A binder for this site has two chemical tasks: pairing with the polar backbone of an exposed β-strand, and covering the largely hydrophobic face of the helix beside it. The target is a 4-oxalocrotonate tautomerase-like domain-containing protein, and the binder is a 90-residue minibinder. Every structure and every effect on binding described here is computed, not measured.

Target sequence: MPAITIQSLELTDEQKEILADKYITIFSEISKVPKDRIYLFFDGYTLDNAACNGEMFSKHPPKLAVGKFSQQKQGE

Starting binder: SEELKEMFKRLSVKYFLAIKEAFNNLPEPVFLKITITTDIGKDDLTYILVNRFYFSPKEIRATADLYVILKNGEKVFLAAWDLKKEAGLN

Folding the sequences together gives this model.
Amino acid sequence: MPAITIQSLELTDEQKEILADKYITIFSEISKVPKDRIYLFFDGYTLDNAACNGEMFSKHPPKLAVGKFSQQKQGE
Amino acid sequence: SEELKEMFKRLSVKYFLAIKEAFNNLPEPVFLKITITTDIGKDDLTYILVNRFYFSPKEIRATADLYVILKNGEKVFLAAWDLKKEAGLN
Repeated sequence: MPAITIQSLELTDEQKEILADKYITIFSEISKVPKDRIYLFFDGYTLDNAACNGEMFSKHPPKLAVGKFSQQKQGE
Repeated sequence: SEELKEMFKRLSVKYFLAIKEAFNNLPEPVFLKITITTDIGKDDLTYILVNRFYFSPKEIRATADLYVILKNGEKVFLAAWDLKKEAGLN
């Protein structure tokens, strides 16, 4: 059974819906596996559960690809 | 066989390019690590293809690793590819 796992900082519900629809469709079309036999799992992390360069993202938010947390970077 | 490896490599490149296009259409920049594990039965053996894509606004990396499960249950590495290189995106 094919499985797709997406690891990232926590995504918005809209992002998850777009990814689930598009990636399952792409994989199904290319592999010829029916969509109902393909599973997709989101493995999302809050800022206090991720780090880079020896620093927790909760203390030093990443500049790129923050997903659900991107509003802090845009100031909105 | 080399024909089989070539088939899995080409399949992986197709996944990578199509999924990369879908990533570029997301409404806002994100970092994603995408792992696709596919078990494929052929000639009474099980092959495991693992595609790993790393997507961000500034950097893209993509790899494929191919294994076979022998009758004794042993998992044996067969091949690995840099999919950016194989797709000509260096």

In the starting model, binder Lys33, Thr35 and Thr37 form backbone hydrogen bonds with target Gln7, Thr5 and Ala3, while the binder's first helix lies against target Lys22, Tyr23, Ile26, Phe27, Ile30 and Ser31. Each variant is built on and compared with the best design so far, called the reference.

## Variant 1: I34R+F55S

Binder Ile34, on the pairing strand, rests against target Ile6 and Tyr23, while Phe55, on the next strand, only grazes Tyr23. Predicted affinity is lower, so the start remains the reference. In a shifted pose, Arg34 hydrogen-bonds to Tyr23 but gives up Ile6, and Ser55 makes no stable contact. A charge probably suits this hydrophobic spot poorly, though removing Phe55 may also contribute.

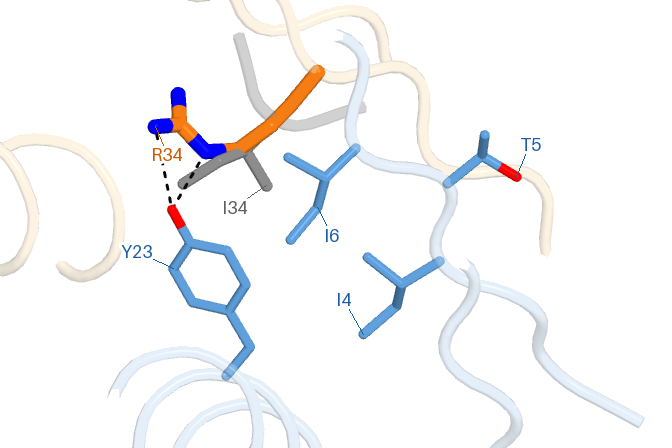
I34R near target Ile6 and Tyr23, with the old side chain gray, the new one orange and target residues blue. In every panel, a dashed line is a polar contact in that particular model; only those that persist from model to model count as bonds in the text.

## Variant 2: A22L

Ala22, in the binder's first helix, touches target Lys22 and Tyr23. With leucine here, predicted affinity is higher, and this variant becomes the reference. Leu22 reaches target Ile18 and Leu19, plausibly covering hydrophobic surface that a methyl group cannot. The binder also moves, bringing its Met7 onto target Ile30 and Ser31, so the benefit need not be purely local.

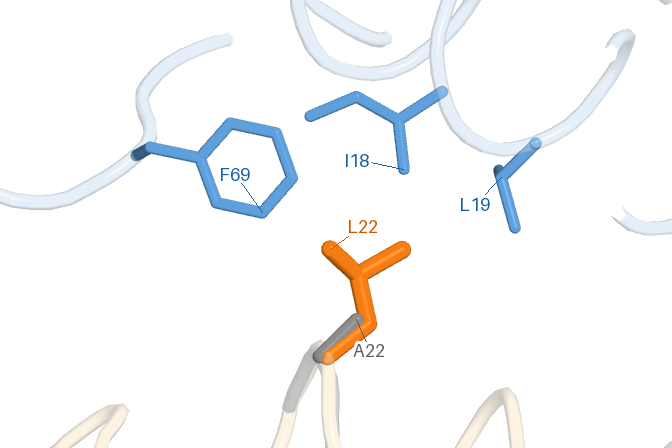
A22L with target Ile18, Leu19 and Phe69, the old binder overlaid on the new pose.

## Variant 3: Y15A+L22V+I34L

Binder Tyr15 lies against target Tyr23 and Ile26 and hydrogen-bonds to the backbone of Tyr23 and Phe27. Binder Leu22 covers target Ile18 and Leu19, and binder Ile34 meets Ile6 and Tyr23. The predicted effect is neutral, and the reference stays. Ala15 retains only Tyr23, Val22 touches Ile18 and Lys22, and Leu34 keeps both partners. Losses and gains may cancel.

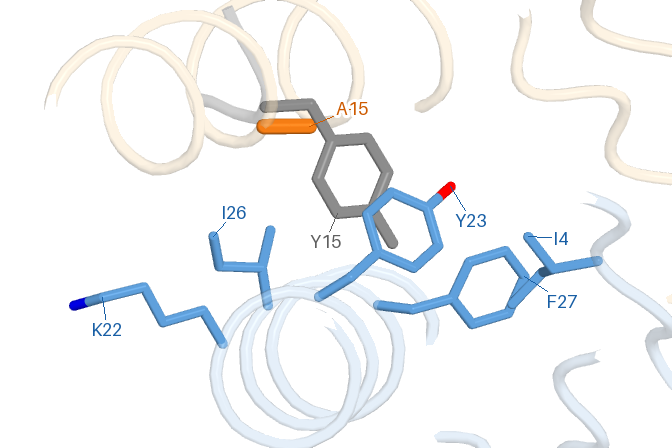
Y15A among target Lys22, Tyr23, Ile26 and Phe27.

## Variant 4: L11I+T37E+D44G

On the binder helix, Leu11 contacts target Ile26, Phe27 and Ile30. Binder Thr37 pairs with target Ala3, and loop residue Asp44 has no stable partner. The predicted effect is positive, and all three edits carry forward. Ile11 keeps Phe27 and Ile30, while the backbone of Glu37 pairs with target Thr5. The shifted pose may fit better, but no single edit can take the credit.

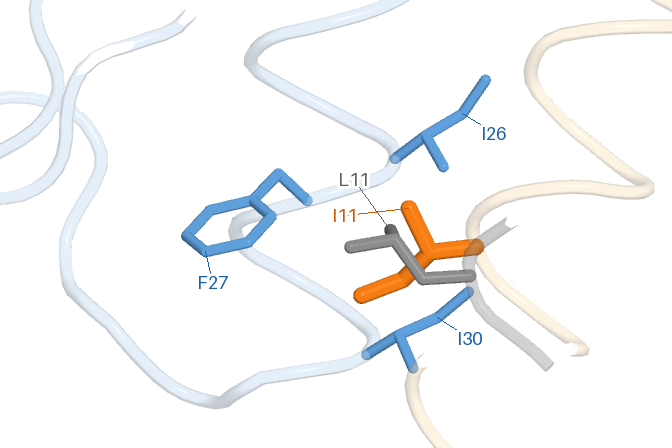
L11I beside target Ile26, Phe27 and Ile30.

## Variant 5: I19A+I34V

Both edits shorten a binder isoleucine: Ile19 touches target Leu19, and Ile34 now touches target Ser8. Predicted affinity is about the same, so neither is kept. Both smaller side chains only brush the target. New contacts, from binder Phe23 to target Leu11 and from binder Val30 to target Pro62 and Leu64, may compensate.

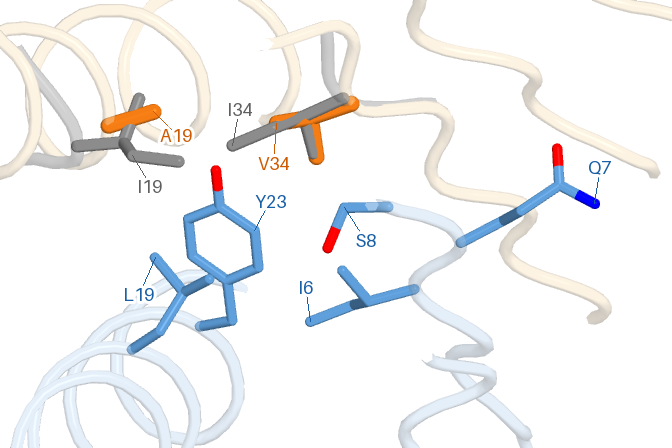
I34V and I19A with target Ile6, Gln7, Ser8, Leu19 and Tyr23.

## Variant 6: D39M

Asp39, in the loop after the binder's pairing strand, shares a backbone hydrogen bond with target Ala3. Methionine leaves predicted affinity essentially unchanged, and the reference stands. Met39 has no lasting contact, but the pose shifts and binder Glu28 engages target Pro62 and Lys63. The bond at position 39 therefore seems replaceable.

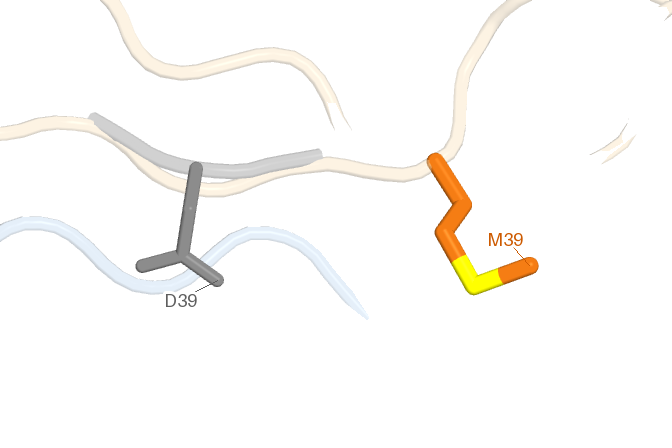
D39M, with the old binder overlaid on the new pose and no target residue close enough to draw.

## Variant 7: M7A

Met7, early in the binder helix, leans on target Ile30 and Ser31. Predicted affinity is far lower with alanine, and the edit is dropped. Ala7 makes no stable contact, and as the binder moves, its Arg10, Ile11 and Lys14 lose target Ile30, Phe27 and Ile26, respectively. The long methionine side chain likely anchors this end of the helix.

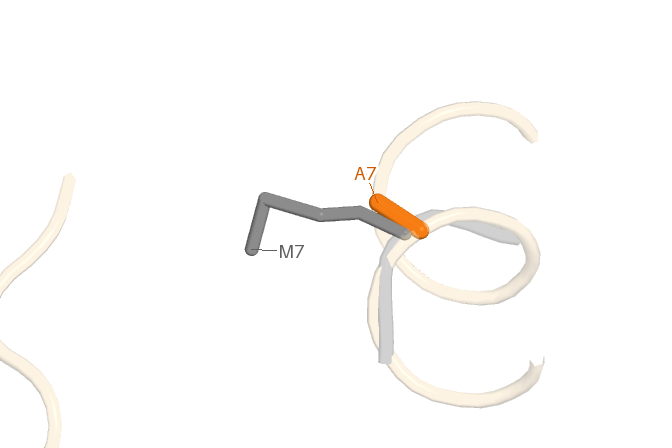
M7A, with the old binder superposed on the new pose and no target residue in drawing range.

## Variant 8: Y15M+V30Q+I36S

Binder Tyr15 contacts target Tyr23 and Ile26. On the binder strand, Val30 has no stable partner, and Ile36 touches target Ile6 and Tyr23. Together the edits have a neutral predicted effect and are set aside. Met15 keeps Tyr23, Gln30 skims target Leu9, and Ser36 hydrogen-bonds to Tyr23. That bond and a rearranged strand pairing may offset the lost hydrophobic contact.

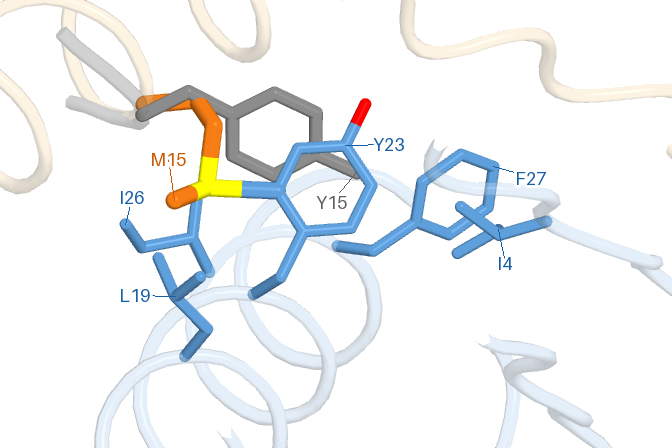
Y15M with target Leu19, Tyr23, Ile26 and Phe27.

## Variant 9: E28K

This edit reverses the charge of binder Glu28, a loop residue lying against target Leu64. The predicted effect is strongly negative, so glutamate stays. Lys28 finds no stable partner, and in the altered pose binder Met7 and Arg10 both lose target Ile30. Repulsion from target Lys63 is one possible cause, though the contacts do not establish it.

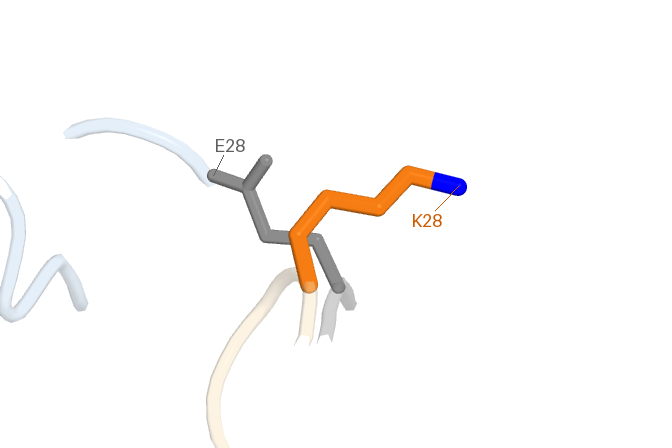
E28K, with the old binder laid over the new pose and no target residue near enough to show.

## Variant 10: R10F

Arg10, on the binder helix, rests on target Ile30. Phenylalanine gives lower predicted affinity and is not kept. Phe10 still touches Ile30, and the small contact changes elsewhere do not explain the result. A flexible, charged side chain may suit this position better than a rigid ring.

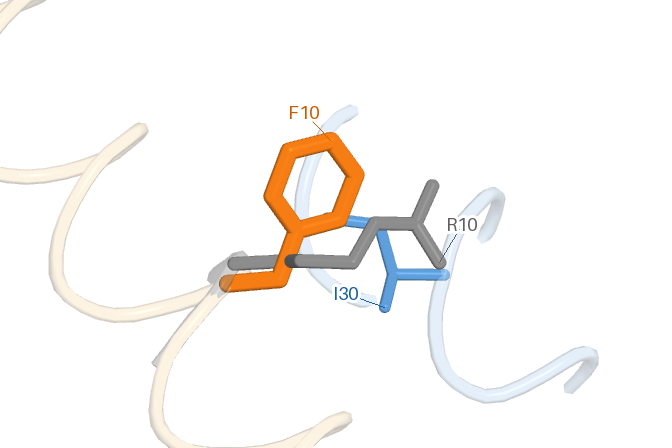
R10F next to target Ile30.

## Variant 11: Y15M+I19A

Binder Tyr15 sits against target Tyr23 and Ile26, with a backbone hydrogen bond to Tyr23, and binder Ile19 touches target Leu19. Predicted affinity is higher, making this the new reference. Met15 preserves the tyrosine's contacts, while Ala19 only grazes Tyr23. The pose shifts, and binder Phe23 gains target Leu11 and Leu19, suggesting that less bulk lets the helix settle differently. Each edit has appeared in a neutral variant, so the gain may depend on their combination.

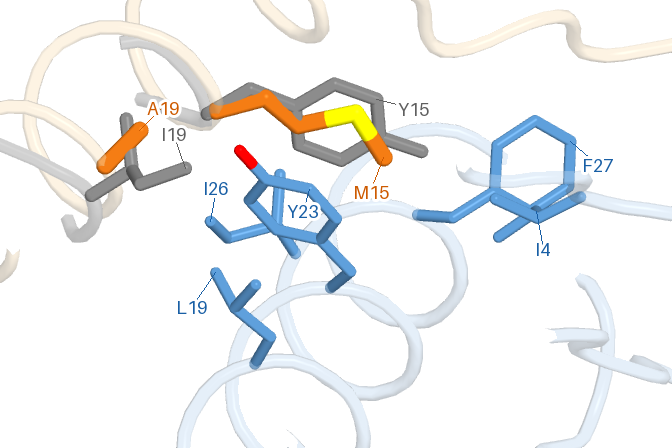
Y15M and I19A facing target Leu19, Tyr23, Ile26 and Phe27.

## Variant 12: A19S+L26E+I34V

Binder Ala19 brushes target Tyr23, loop residue Leu26 brushes target Gln15 and Leu64, and binder Ile34 is back on Ile6 and Tyr23. Predicted affinity hardly changes, and the reference holds. Ser19 hydrogen-bonds to Tyr23 as binder Met15 loses its own bond to it, perhaps an even trade. Glu26 remains peripheral, and Val34 keeps both contacts.

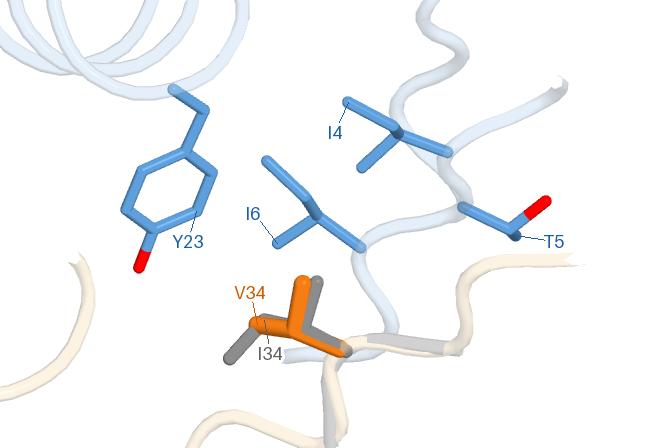
I34V beside target Ile4, Thr5, Ile6 and Tyr23.

## Variant 13: L26W+P27F

Two aromatic side chains enter the binder loop, where Leu26 lightly touches target Gln15 and Leu64, and Pro27 lies on Leu64. The predicted effect is neutral, and neither edit carries forward. Both rings contact Leu64, which suggests that extra hydrophobic bulk against this target loop adds little.

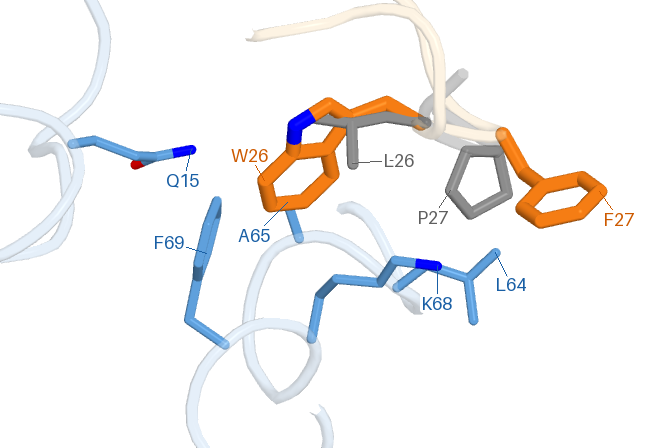
L26W and P27F near target Gln15, Leu64, Ala65, Lys68 and Phe69.

## Variant 14: I11V+K33L

Binder Ile11 contacts target Phe27 and Ile30, while binder Lys33 touches target Gln7 and pairs with its backbone. Predicted affinity stays level, leaving the reference in place. Val11 and Leu33 reproduce all these contacts. Valine probably works because it retains a branched hydrophobic shape, and leucine because backbone pairing needs no lysine charge.

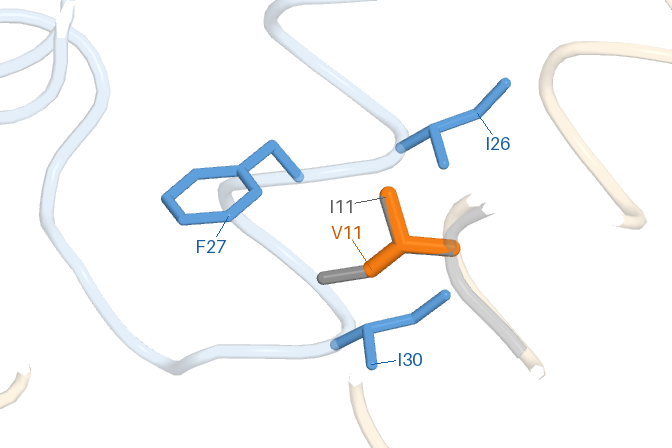
I11V with target Ile26, Phe27 and Ile30.

## Variant 15: M15A+A19S+I34V

Binder Met15 engages target Tyr23 and Ile26, binder Ala19 grazes Tyr23, and binder Ile34 meets Ile6 and Tyr23. The predicted effect is negative, and the reference is retained. Ser19 and Val34 behave as in variant 12, but Ala15 loses Ile26. Since that neutral variant shares both other edits, M15A is the likely cause, although L26E was also present there. Alanine is tolerated in variant 3, so its cost appears to depend on its surroundings.

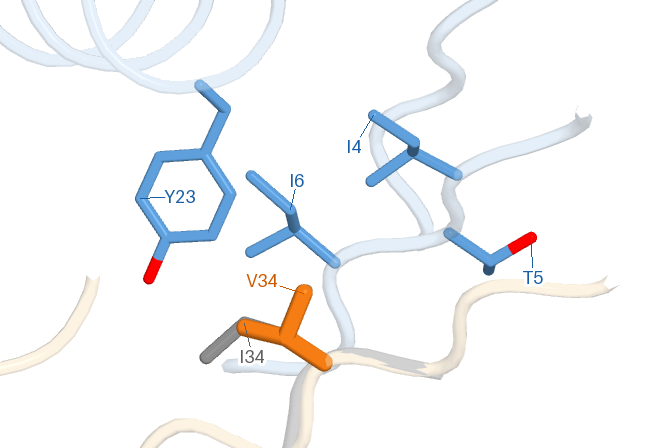
I34V with target Ile4, Thr5, Ile6 and Tyr23.

## Variant 16: L22Y+F23N+I34F

Binder Leu22 covers target Ile18 and Leu19, binder Phe23 spans target Leu11, Gln15 and Leu19, and binder Ile34 touches Ile6 and Tyr23. Predicted affinity is much lower, and the edits are discarded. Tyr22 keeps only Ile18, Asn23 has no stable contact, and Phe34 retains both partners. Uncovering the hydrophobic patch around Leu19 is a plausible cause, but crowding at position 34 cannot be excluded.

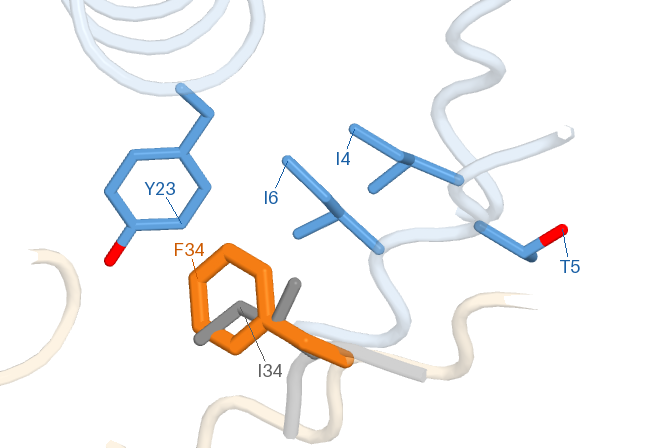
I34F alongside target Ile4, Thr5, Ile6 and Tyr23.

## Variant 17: M7I

Binder Met7, still on target Ile30 and Ser31, becomes a branched hydrophobic residue. The predicted effect is strongly negative, and methionine stays. Ile7 makes no lasting contact, the pose shifts, and binder Arg10 and Ile11 lose target Ile30. Together with M7A, this suggests that the position needs methionine's reach and flexibility as well as its hydrophobicity.

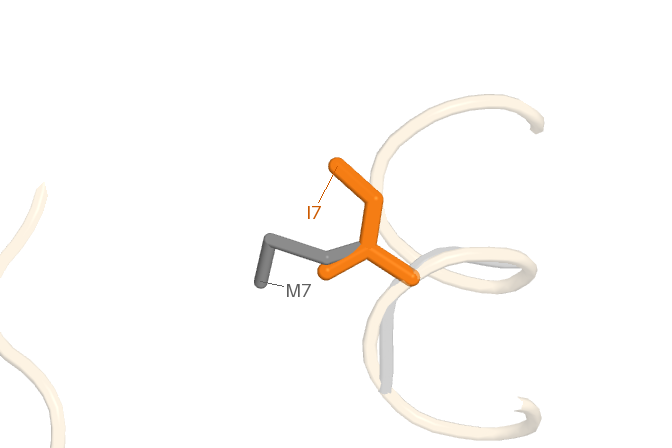
M7I, with the old binder overlaid on the new pose and no target residue close enough to draw.

## What the predictions favor

The best design is variant 11, which carries L11I+Y15M+I19A+A22L+T37E+D44G. Its predicted affinity is far higher than that of the start, and its interface is modelled with confidence.

Final binder: SEELKEMFKRISVKMFLAAKELFNNLPEPVFLKITIETDIGKDGLTYILVNRFYFSPKEIRATADLYVILKNGEKVFLAAWDLKKEAGLN

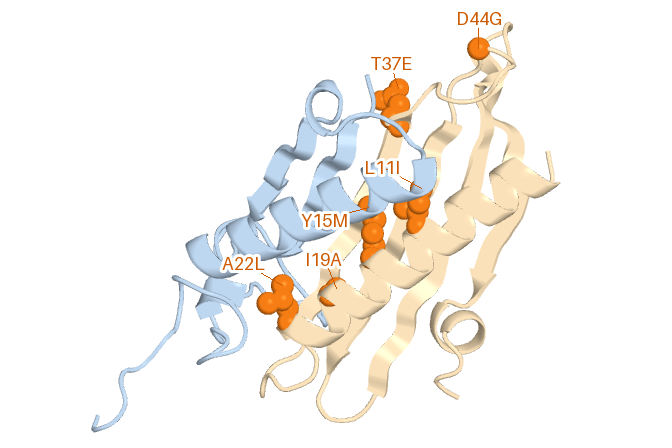
The final complex, with the target pale blue, the binder pale orange and side chains that differ from the start as orange spheres.

The predictions favor a binder helix with hydrophobic anchors at both ends. At one end, a long, flexible Met7 and a branched residue at position 11 cover target Phe27, Ile30 and Ser31. At the other, binder Leu22 and Phe23 cover target Leu11, Ile18 and Leu19. Between them, binder Met15 lies on target Tyr23 and Ile26, best accompanied by a small residue at position 19.

Along the strand, binder positions 33, 35 and 37 supply backbone hydrogen bonds to target Gln7, Thr5 and Ala3, and a moderately sized aliphatic residue at position 34 meets target Ile6 and Tyr23. In the binder loop, glutamate is favored over lysine at position 28, while aromatics at 26 and 27 bring no predicted gain.

The clearest binder edits to avoid are alanine or isoleucine at position 7, lysine at 28 and phenylalanine at 10. Combined edits also argue, less directly, against arginine at 34, alanine at 15 in the final setting, and polar replacements at 22 and 23.